# Mutating a nanobody against a Paenibacillus DUF551 protein

The target was a DUF551 domain-containing protein from Paenibacillus, possibly one domain of it: MIEWVEYDRNSRAIESHVNHLITDGRNVWIAQHAKYKYRDGYGWHEDREPLSLPVTHWAKINLPEEEI

The starting nanobody, numbered sequentially along its chain, was: EVQLVESGGGLVQPGGSLRLSCAASGFDINGKYAIGWVRRAPGKGEELVAYIIVIFRLTWYADSVKGRFTISADISKNTAYLQMNSLRVEDTAVYYCARRDLSPSSSRNPDYWGQGTLVTVSS

Computed backbone of the complex, before any changes:
């Protein structure tokens, strides 16, 4: 079951560098939350490259026997 | 080679039903993909109708079709289905099956499309 959580980039519930589902309310992607390299704060990345997606919600990935 | 082959379109009266099929080959629909339908009607442009992410059991529907359309998949047939009930004249469109990769660095748009199937809802 996908438990969508409203995105707050200051939330401590988002484990860094772990694959999550993210959405803008229409599309879904897989991405990682991490501290920015050249600026303050946290945001969504793919393989350490920052993303400029209008993310509204995120979710933990809980797949049986596998990871992303 | 990735292919999406649609079927199930046709002419129905308002209030009727149709089931669209999208048979996939060249990839596993239970992979990290969204599979769904986009429709085009004259003068309205393109509308994302519904999609399923089979591996996460996640479905999405446009507000215009919620409660009337149901997307599903049969992994053993590598096929997605769109059950369209309570059809209205405004549902008239060409329906394209489409695949999208869940990677943000890939295109935000579908990377593979079916040939399209016409659905006409008319008295």
């Amino acid at each position: 079951m996908i438990e969508w959580v409203e995105y707050d980039r200051n939330s401590r519930a988002i484990e860094s560098h772990v694959n999550h589902l993210i959405t803008d309310g229409r599309n879904v992607w897989i991405a990682q939350h991490a501290k920015y390299k050249y600026r303050d704060g946290y945001g969504w990345h793919e393989d350490r490259e920052p993303l400029s997606l209008p993310v509204t919600h995120w979710a933990k990935i809980n797949l049986p026997e596998e990871e992303i | 080679e990735v292919q999406l082959v649609e079927s199930g379109g046709g002419l129905v009266q308002p209030g009727g039903s149709l089931r669209l099929s999208c048979a996939a080959s060249g990839f596993d629909i239970n992979g990290k993909y969204a599979i769904g339908w986009v429709r085009r009607a004259p003068g309205k442009g393109e509308e994302l109708v519904a999609y399923i992410i089979v591996i996460f059991r996640l479905t999405w529907y446009a507000d215009s079709v919620k409660g009337r359309f149901t997307i599903s998949a049969d992994i053993s047939k590598n096929t997605a289905y769109l059950q369209m009930n309570s059809l209205r004249v405004e549902d008239t469109a060409v329906y394209y099956c489409a695949r999208r990769d869940l990677s943000p660095s890939s295109s935000r748009n579908p990377d593979y499309w079916g040939q399209g199937t016409l659905v006409t809802v008319s008295s």

All structures and binding effects were computed, not measured.

1. The first design took the starting nanobody as its template and combined Lys32→Arg in CDR1, Phe56→Leu in CDR2 and Ser103→Glu in CDR3. On the target, Lys32 had touched Ile30 and Ile68, Phe56 had rested against Leu21, Ile30, Ile61 and Leu63, and Ser103 had hydrogen-bonded to Glu46. Predicted affinity fell sharply, and the template was kept. No reliable binding mode emerged. Leucine may have underfilled the hydrophobic patch, and glutamate may have repelled target Glu46, but the effects could not be separated.

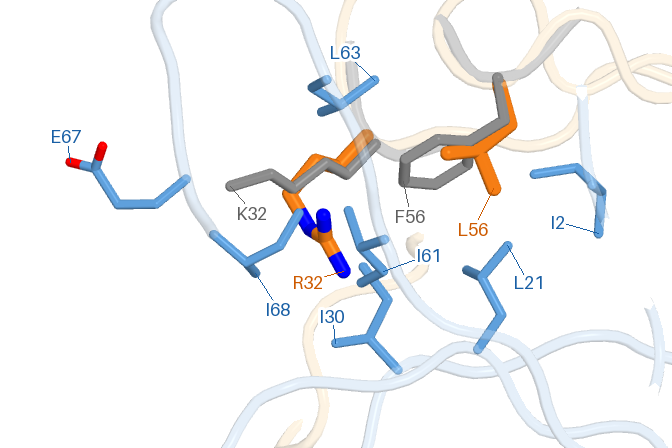
Phe56→Leu and Lys32→Arg are overlaid on the template's pose, with old side chains gray, new ones orange and target residues, including Leu21, Ile30 and Ile68, blue. Throughout, dashed lines are the polar contacts of just the one model drawn; some don't hold up in repeat predictions, and the text doesn't count them.

2. Ser107→Lys changed a CDR3 residue that had no lasting contact with the target. The calculation favored this design, which became the template. The lysine found no steady partner either, so the contacts did not explain the gain.

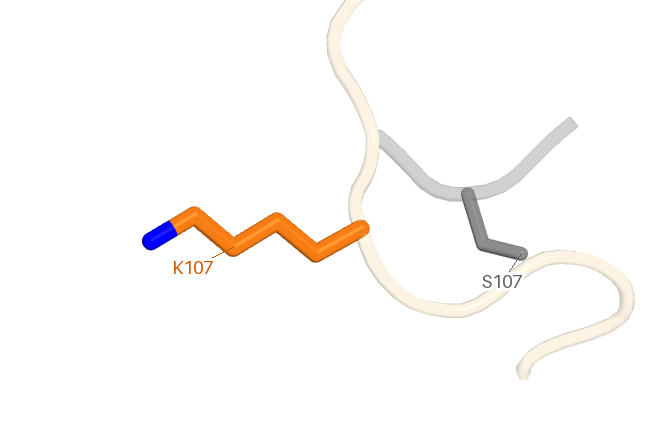
Ser107→Lys is shown with no target residue near enough to draw.

3. Ile55→Phe in CDR2 was paired with Leu102→Pro in CDR3. Ile55 had touched target Leu63, while Leu102 had lain against target Ile30 and shared a backbone-to-backbone hydrogen bond with it. The design was expected to be a much weaker binder and was dropped. It could not be placed on the target with confidence. Proline lacks an amide hydrogen and restricts the main chain, so it plausibly disrupted pairing with the target strand, although the bulkier phenylalanine may have contributed.

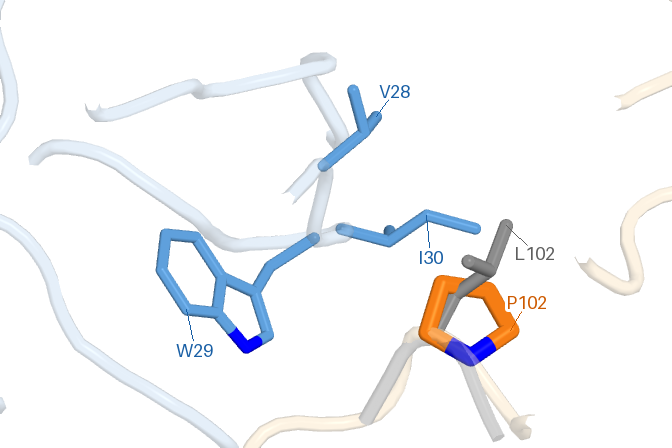
Leu102→Pro appears beside target Val28, Trp29 and Ile30.

4. Val54→Pro and Arg57→Gly in CDR2 came with Asp101→Thr in CDR3. None of the old residues had touched the target consistently. Predicted affinity rose, and all three mutations entered the template. The new residues made no steady contacts either, but others shifted. Binder Leu102 now touched target Trp29, the backbone of Lys107 hydrogen-bonded to that tryptophan, and Arg108 formed a salt bridge with target Asp24. Pro104 lost target Leu53, and Ser105 lost one hydrogen bond to target Glu46. The mutations probably acted through loop shape, with no single one identifiable as the cause.

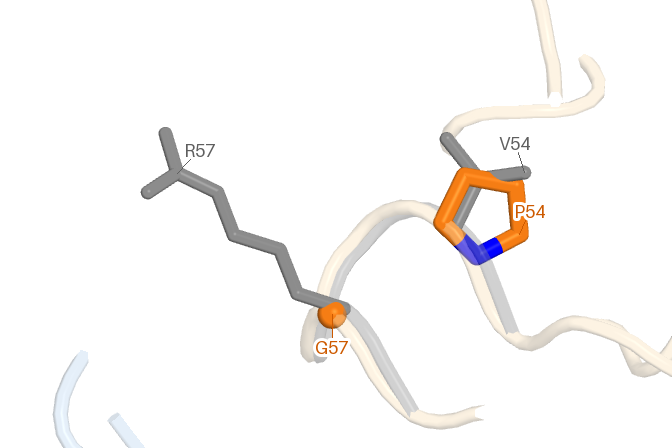
Arg57→Gly and Val54→Pro are shown with no target residue within drawing range.

5. Ile55→Leu moved the branch point of a side chain that had touched target Leu63. Predicted affinity was essentially unchanged, and the template kept isoleucine. Leucine made the same contact, suggesting that either aliphatic shape suited this spot.

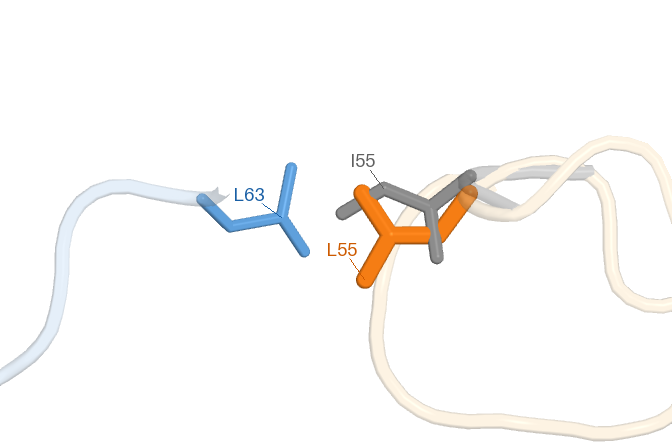
Ile55→Leu is drawn next to target Leu63.

6. Leu58→Val in CDR2 and Leu102→Val shortened two side chains. Leu58 had reached target Ile2, Trp4 and Val28, and Leu102 had covered target Trp29 and Ile30. The calculation strongly disfavored the pair, and neither was kept. Val58 reached only Ile2, while Val102 held its packing and backbone bond with Ile30 but lost Trp29. Binder Phe56 also lost a contact with target Ile2. Valine was probably too short at one or both sites, since hydrophobic groups must come close to pack well.

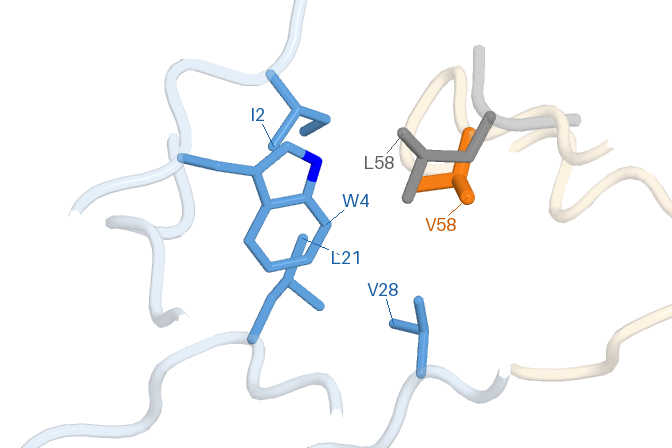
Leu58→Val is shown with target Ile2, Trp4, Leu21 and Val28.

7. Ile29→Leu and Lys32→Tyr in CDR1 were joined by Lys107→Ala. Binder Ile29 had lacked a steady partner, Lys32 had touched target Ile30, and the Lys107 backbone had bonded to target Trp29. The design was expected to bind about as well as the template, which stayed in place. Tyr32 still touched Ile30, whereas Leu29 and Ala107 made no lasting contact. Arg100 lost its hydrogen bond to target Val28, and Arg108 left target Asp24 and Asn27. Meanwhile, Pro104 regained target Leu53 and Ser105 recovered its bond to target Glu46, so gains may have offset losses.

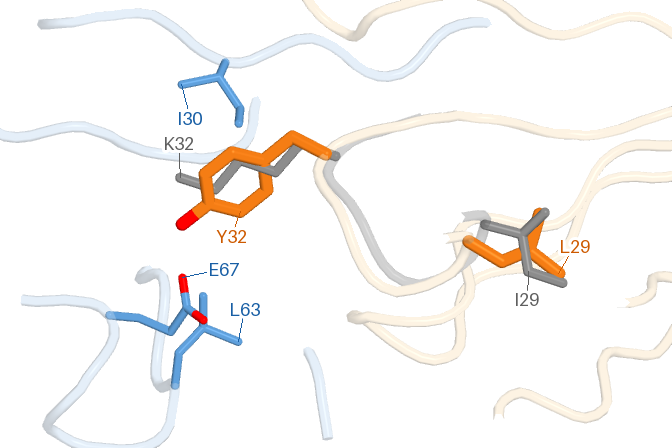
Lys32→Tyr and Ile29→Leu appear with target Ile30, Leu63 and Glu67.

8. Ser106→Ala and Arg108→Asp both lay in CDR3. Ser106 had made no persistent contact, while Arg108 had formed the salt bridge with target Asp24 and leaned on target Asn27. This design was expected to be a stronger binder and became the template. Ala106 had no steady partner, Asp108 only grazed Asn27, and the salt bridge was gone. The contacts did not account for the improvement, though they showed that the bridge was dispensable. Exposed salt bridges often contribute little, because water solvates the separate charges well.

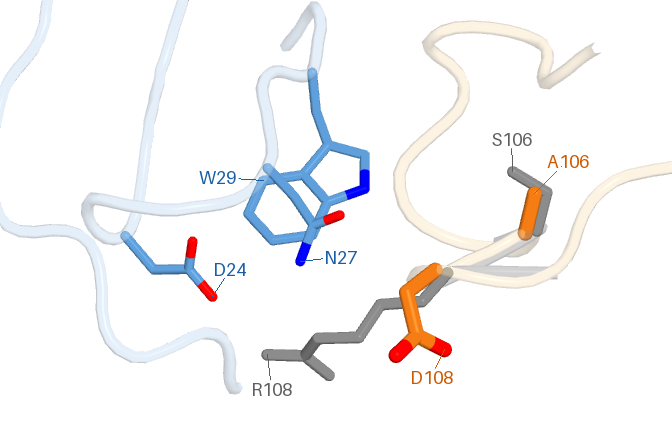
Arg108→Asp and Ser106→Ala are shown with target Asp24, Asn27 and Trp29.

9. Lys32→Tyr was tried again, now with Arg100→Phe in CDR3. Lys32 had touched target Ile30, and Arg100 had hydrogen-bonded to the backbone of target Val28. Predicted affinity fell steeply, leaving the template unchanged. No dependable complex was modelled. Because Tyr32 had been tolerated in design 7, Phe100 was the likelier cause. That design had also lost the Val28 bond without a net penalty, however, so arginine's charge or shape may have mattered beyond the bond itself.

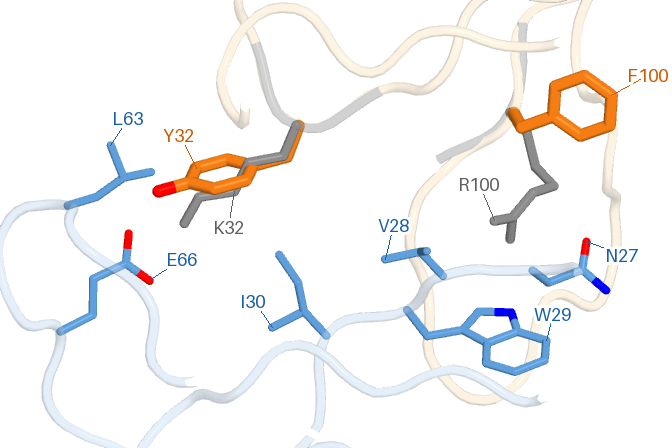
Lys32→Tyr and Arg100→Phe are overlaid on the template's pose near target Val28, Trp29 and Ile30.

10. Arg100→Gly and Asp108→Ser replaced the residue bonded to the backbone of target Val28 and the one that brushed target Asn27. The design was heavily disfavored by the calculation and set aside. Its position on the target was uncertain. Glycine removed the whole side chain and may have loosened CDR3, although an effect of Ser108 could not be excluded.

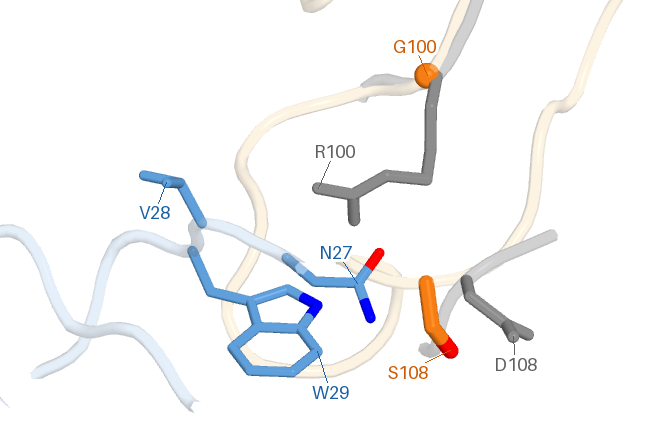
Arg100→Gly and Asp108→Ser are placed on the template's pose beside target Asn27, Val28 and Trp29.

11. Ser103→Val and Pro104→Val altered adjacent CDR3 residues. Ser103 had hydrogen-bonded to target Glu46, and Pro104 had nestled among target Trp29, Ile30, Glu46 and Leu51. A far weaker binder was predicted, so the template stood. No convincing binding mode was found. Valine offered neither serine's hydroxyl nor proline's rigid ring, and either loss could have unsettled the loop.

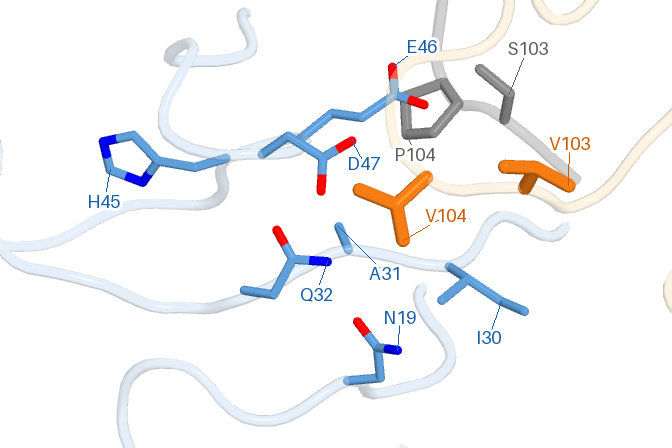
Pro104→Val and Ser103→Val are overlaid on the template's pose, with target residues including Ile30, Ala31 and Glu46.

12. Ser103→Val was next made alone, replacing the hydroxyl that had bonded to target Glu46. Predicted affinity again fell a long way, and serine was retained. The complex could not be modelled reliably, probably because a branched, nonpolar group suited the neighboring carboxylate poorly. This mutation was enough to produce a loss like that of design 11, leaving the effect of Pro104→Val unknown.

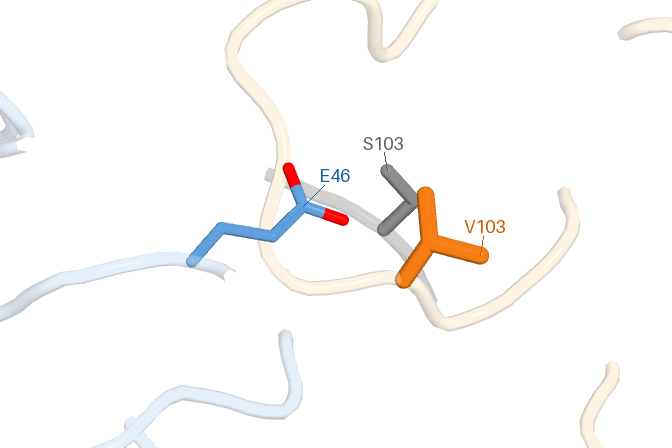
Ser103→Val is laid onto the template's pose next to target Glu46.

13. Phe56→Met and Leu58→Asp were combined in CDR2. Phe56 had contacted target Ile2, Leu21, Ile30, Ile61 and Leu63, and Leu58 had met target Ile2, Trp4 and Val28. The calculation disfavored the design by a wide margin, and it was discarded. No trustworthy placement emerged. Burying aspartate's charge against nonpolar residues was probably costly, and flexible methionine may have been a poor substitute for a flat ring.

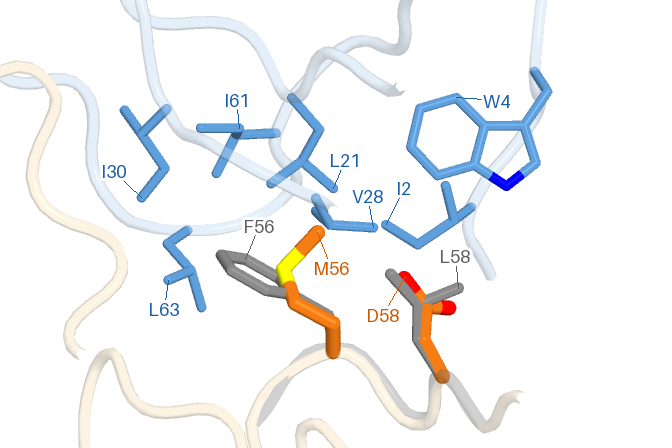
Phe56→Met and Leu58→Asp are overlaid on the template's pose among target residues including Ile2, Trp4, Leu21 and Val28.

14. Phe56→Tyr, Arg100→Lys and Pro104→Ala came together. Phe56 had occupied the hydrophobic patch around target Leu21, Arg100 had bonded to target Val28, and Pro104 had touched target Trp29, Ile30, Glu46 and Leu51. The result was expected to be a much weaker binder and was not carried forward. Its binding mode was unresolved. An added hydroxyl in a nonpolar patch, a missing guanidinium group or a more flexible loop could each have been responsible.

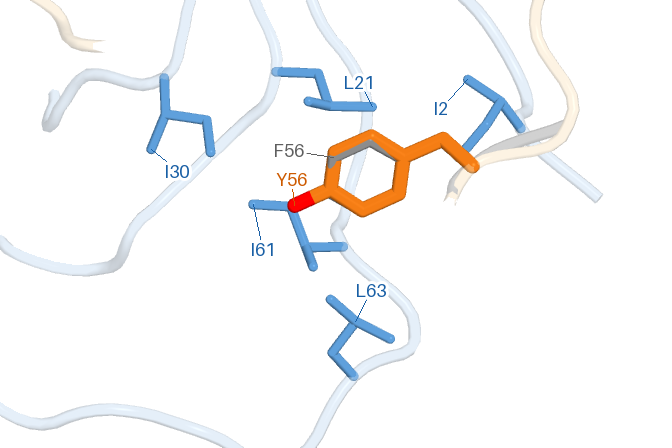
Phe56→Tyr is placed on the template's pose with target Ile2, Leu21, Ile30, Ile61 and Leu63.

15. Phe56→Gln was paired with Lys107→Phe. Phe56 had sat in the same hydrophobic patch, and Lys107 had bonded to target Trp29 through its backbone. Predicted affinity fell greatly, and the template was kept. The modelling gave no credible complex. Polar glutamine among aliphatic side chains seemed the likelier cause, since position 107 had tolerated alanine, but a bulky ring there might also have interfered.

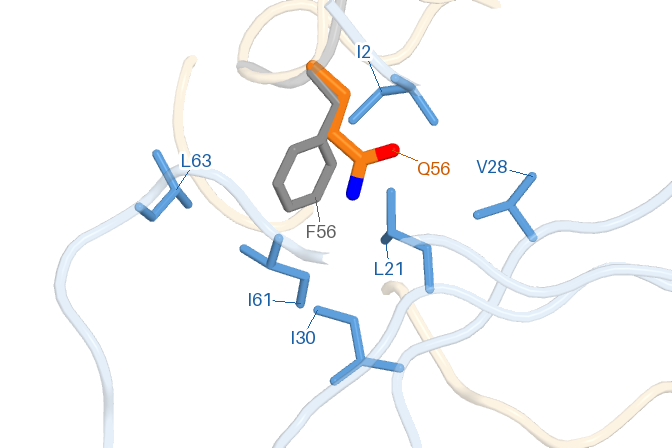
Phe56→Gln is overlaid on the template's pose amid target residues including Leu21, Ile30, Ile61 and Leu63.

16. Leu102→Ile accompanied Lys107→Arg. Leu102 had touched target Trp29 and Ile30, and the Lys107 backbone had bonded to Trp29. The calculation disfavored this design, and the template remained. Arg107 preserved its backbone bond, and Ile102 kept both packing and backbone pairing with Ile30 but lost Trp29. Binder Phe56 lost target Ile2, while Arg100 gained a hydrogen bond to target Asn27. As with valine in design 6, a side chain branched close to the backbone seemed less able to reach Trp29, although neither design isolated position 102.

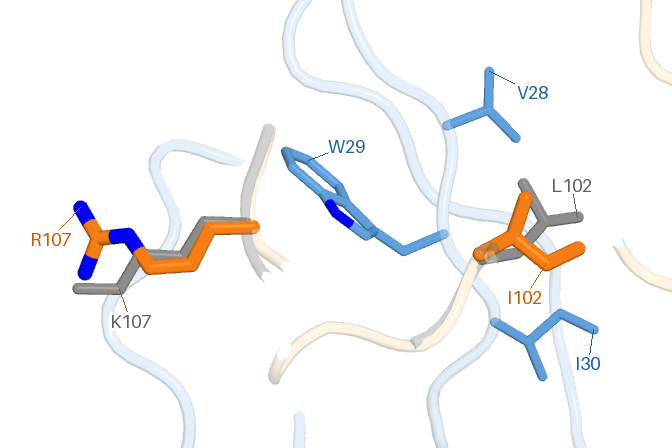
Leu102→Ile and Lys107→Arg appear beside target Val28, Trp29 and Ile30.

Design 8 was the best overall, carrying Val54→Pro, Arg57→Gly, Asp101→Thr, Ser106→Ala, Ser107→Lys and Arg108→Asp. It was expected to be a far stronger binder than the starting nanobody, and its interface was modelled with moderate confidence.

Its sequence was: EVQLVESGGGLVQPGGSLRLSCAASGFDINGKYAIGWVRRAPGKGEELVAYIIPIFGLTWYADSVKGRFTISADISKNTAYLQMNSLRVEDTAVYYCARRTLSPSAKDNPDYWGQGTLVTVSS

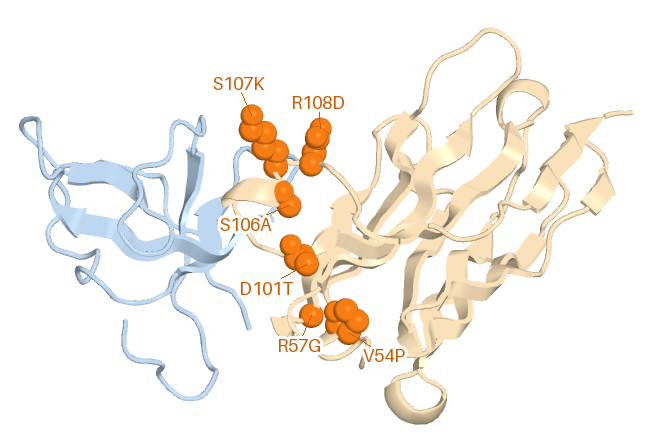
The final complex is shown with the target pale blue, the binder pale orange and side chains that differ from the start as orange spheres.

The predictions favored a binder that covered the target's hydrophobic surface with CDR2. That meant a nonpolar aromatic ring at position 56, leucine's reach at 58, and isoleucine or leucine at 55. In CDR3 they favored Arg100, a leucine at 102 that touched target Trp29 and paired with the backbone of target Ile30, and a small hydroxyl-bearing serine at 103 facing target Glu46, followed by Pro104. Among these positions, only 55 and 103 were changed alone, so the other preferences were inferred from combinations. Binder Leu48, Tyr51, Ile53 and Trp60 contacted the target's Gly25 to Val28 stretch, and Ser105 bonded to target Glu46, but none was varied.

The favored mutations lay beside the main contact residues, at positions that had no steady partner or only dispensable contacts. The designs to avoid, according to the calculation, were those that shortened the central hydrophobic side chains or made them polar, put proline or a β-branched residue at 102, or replaced Arg100 or Ser103.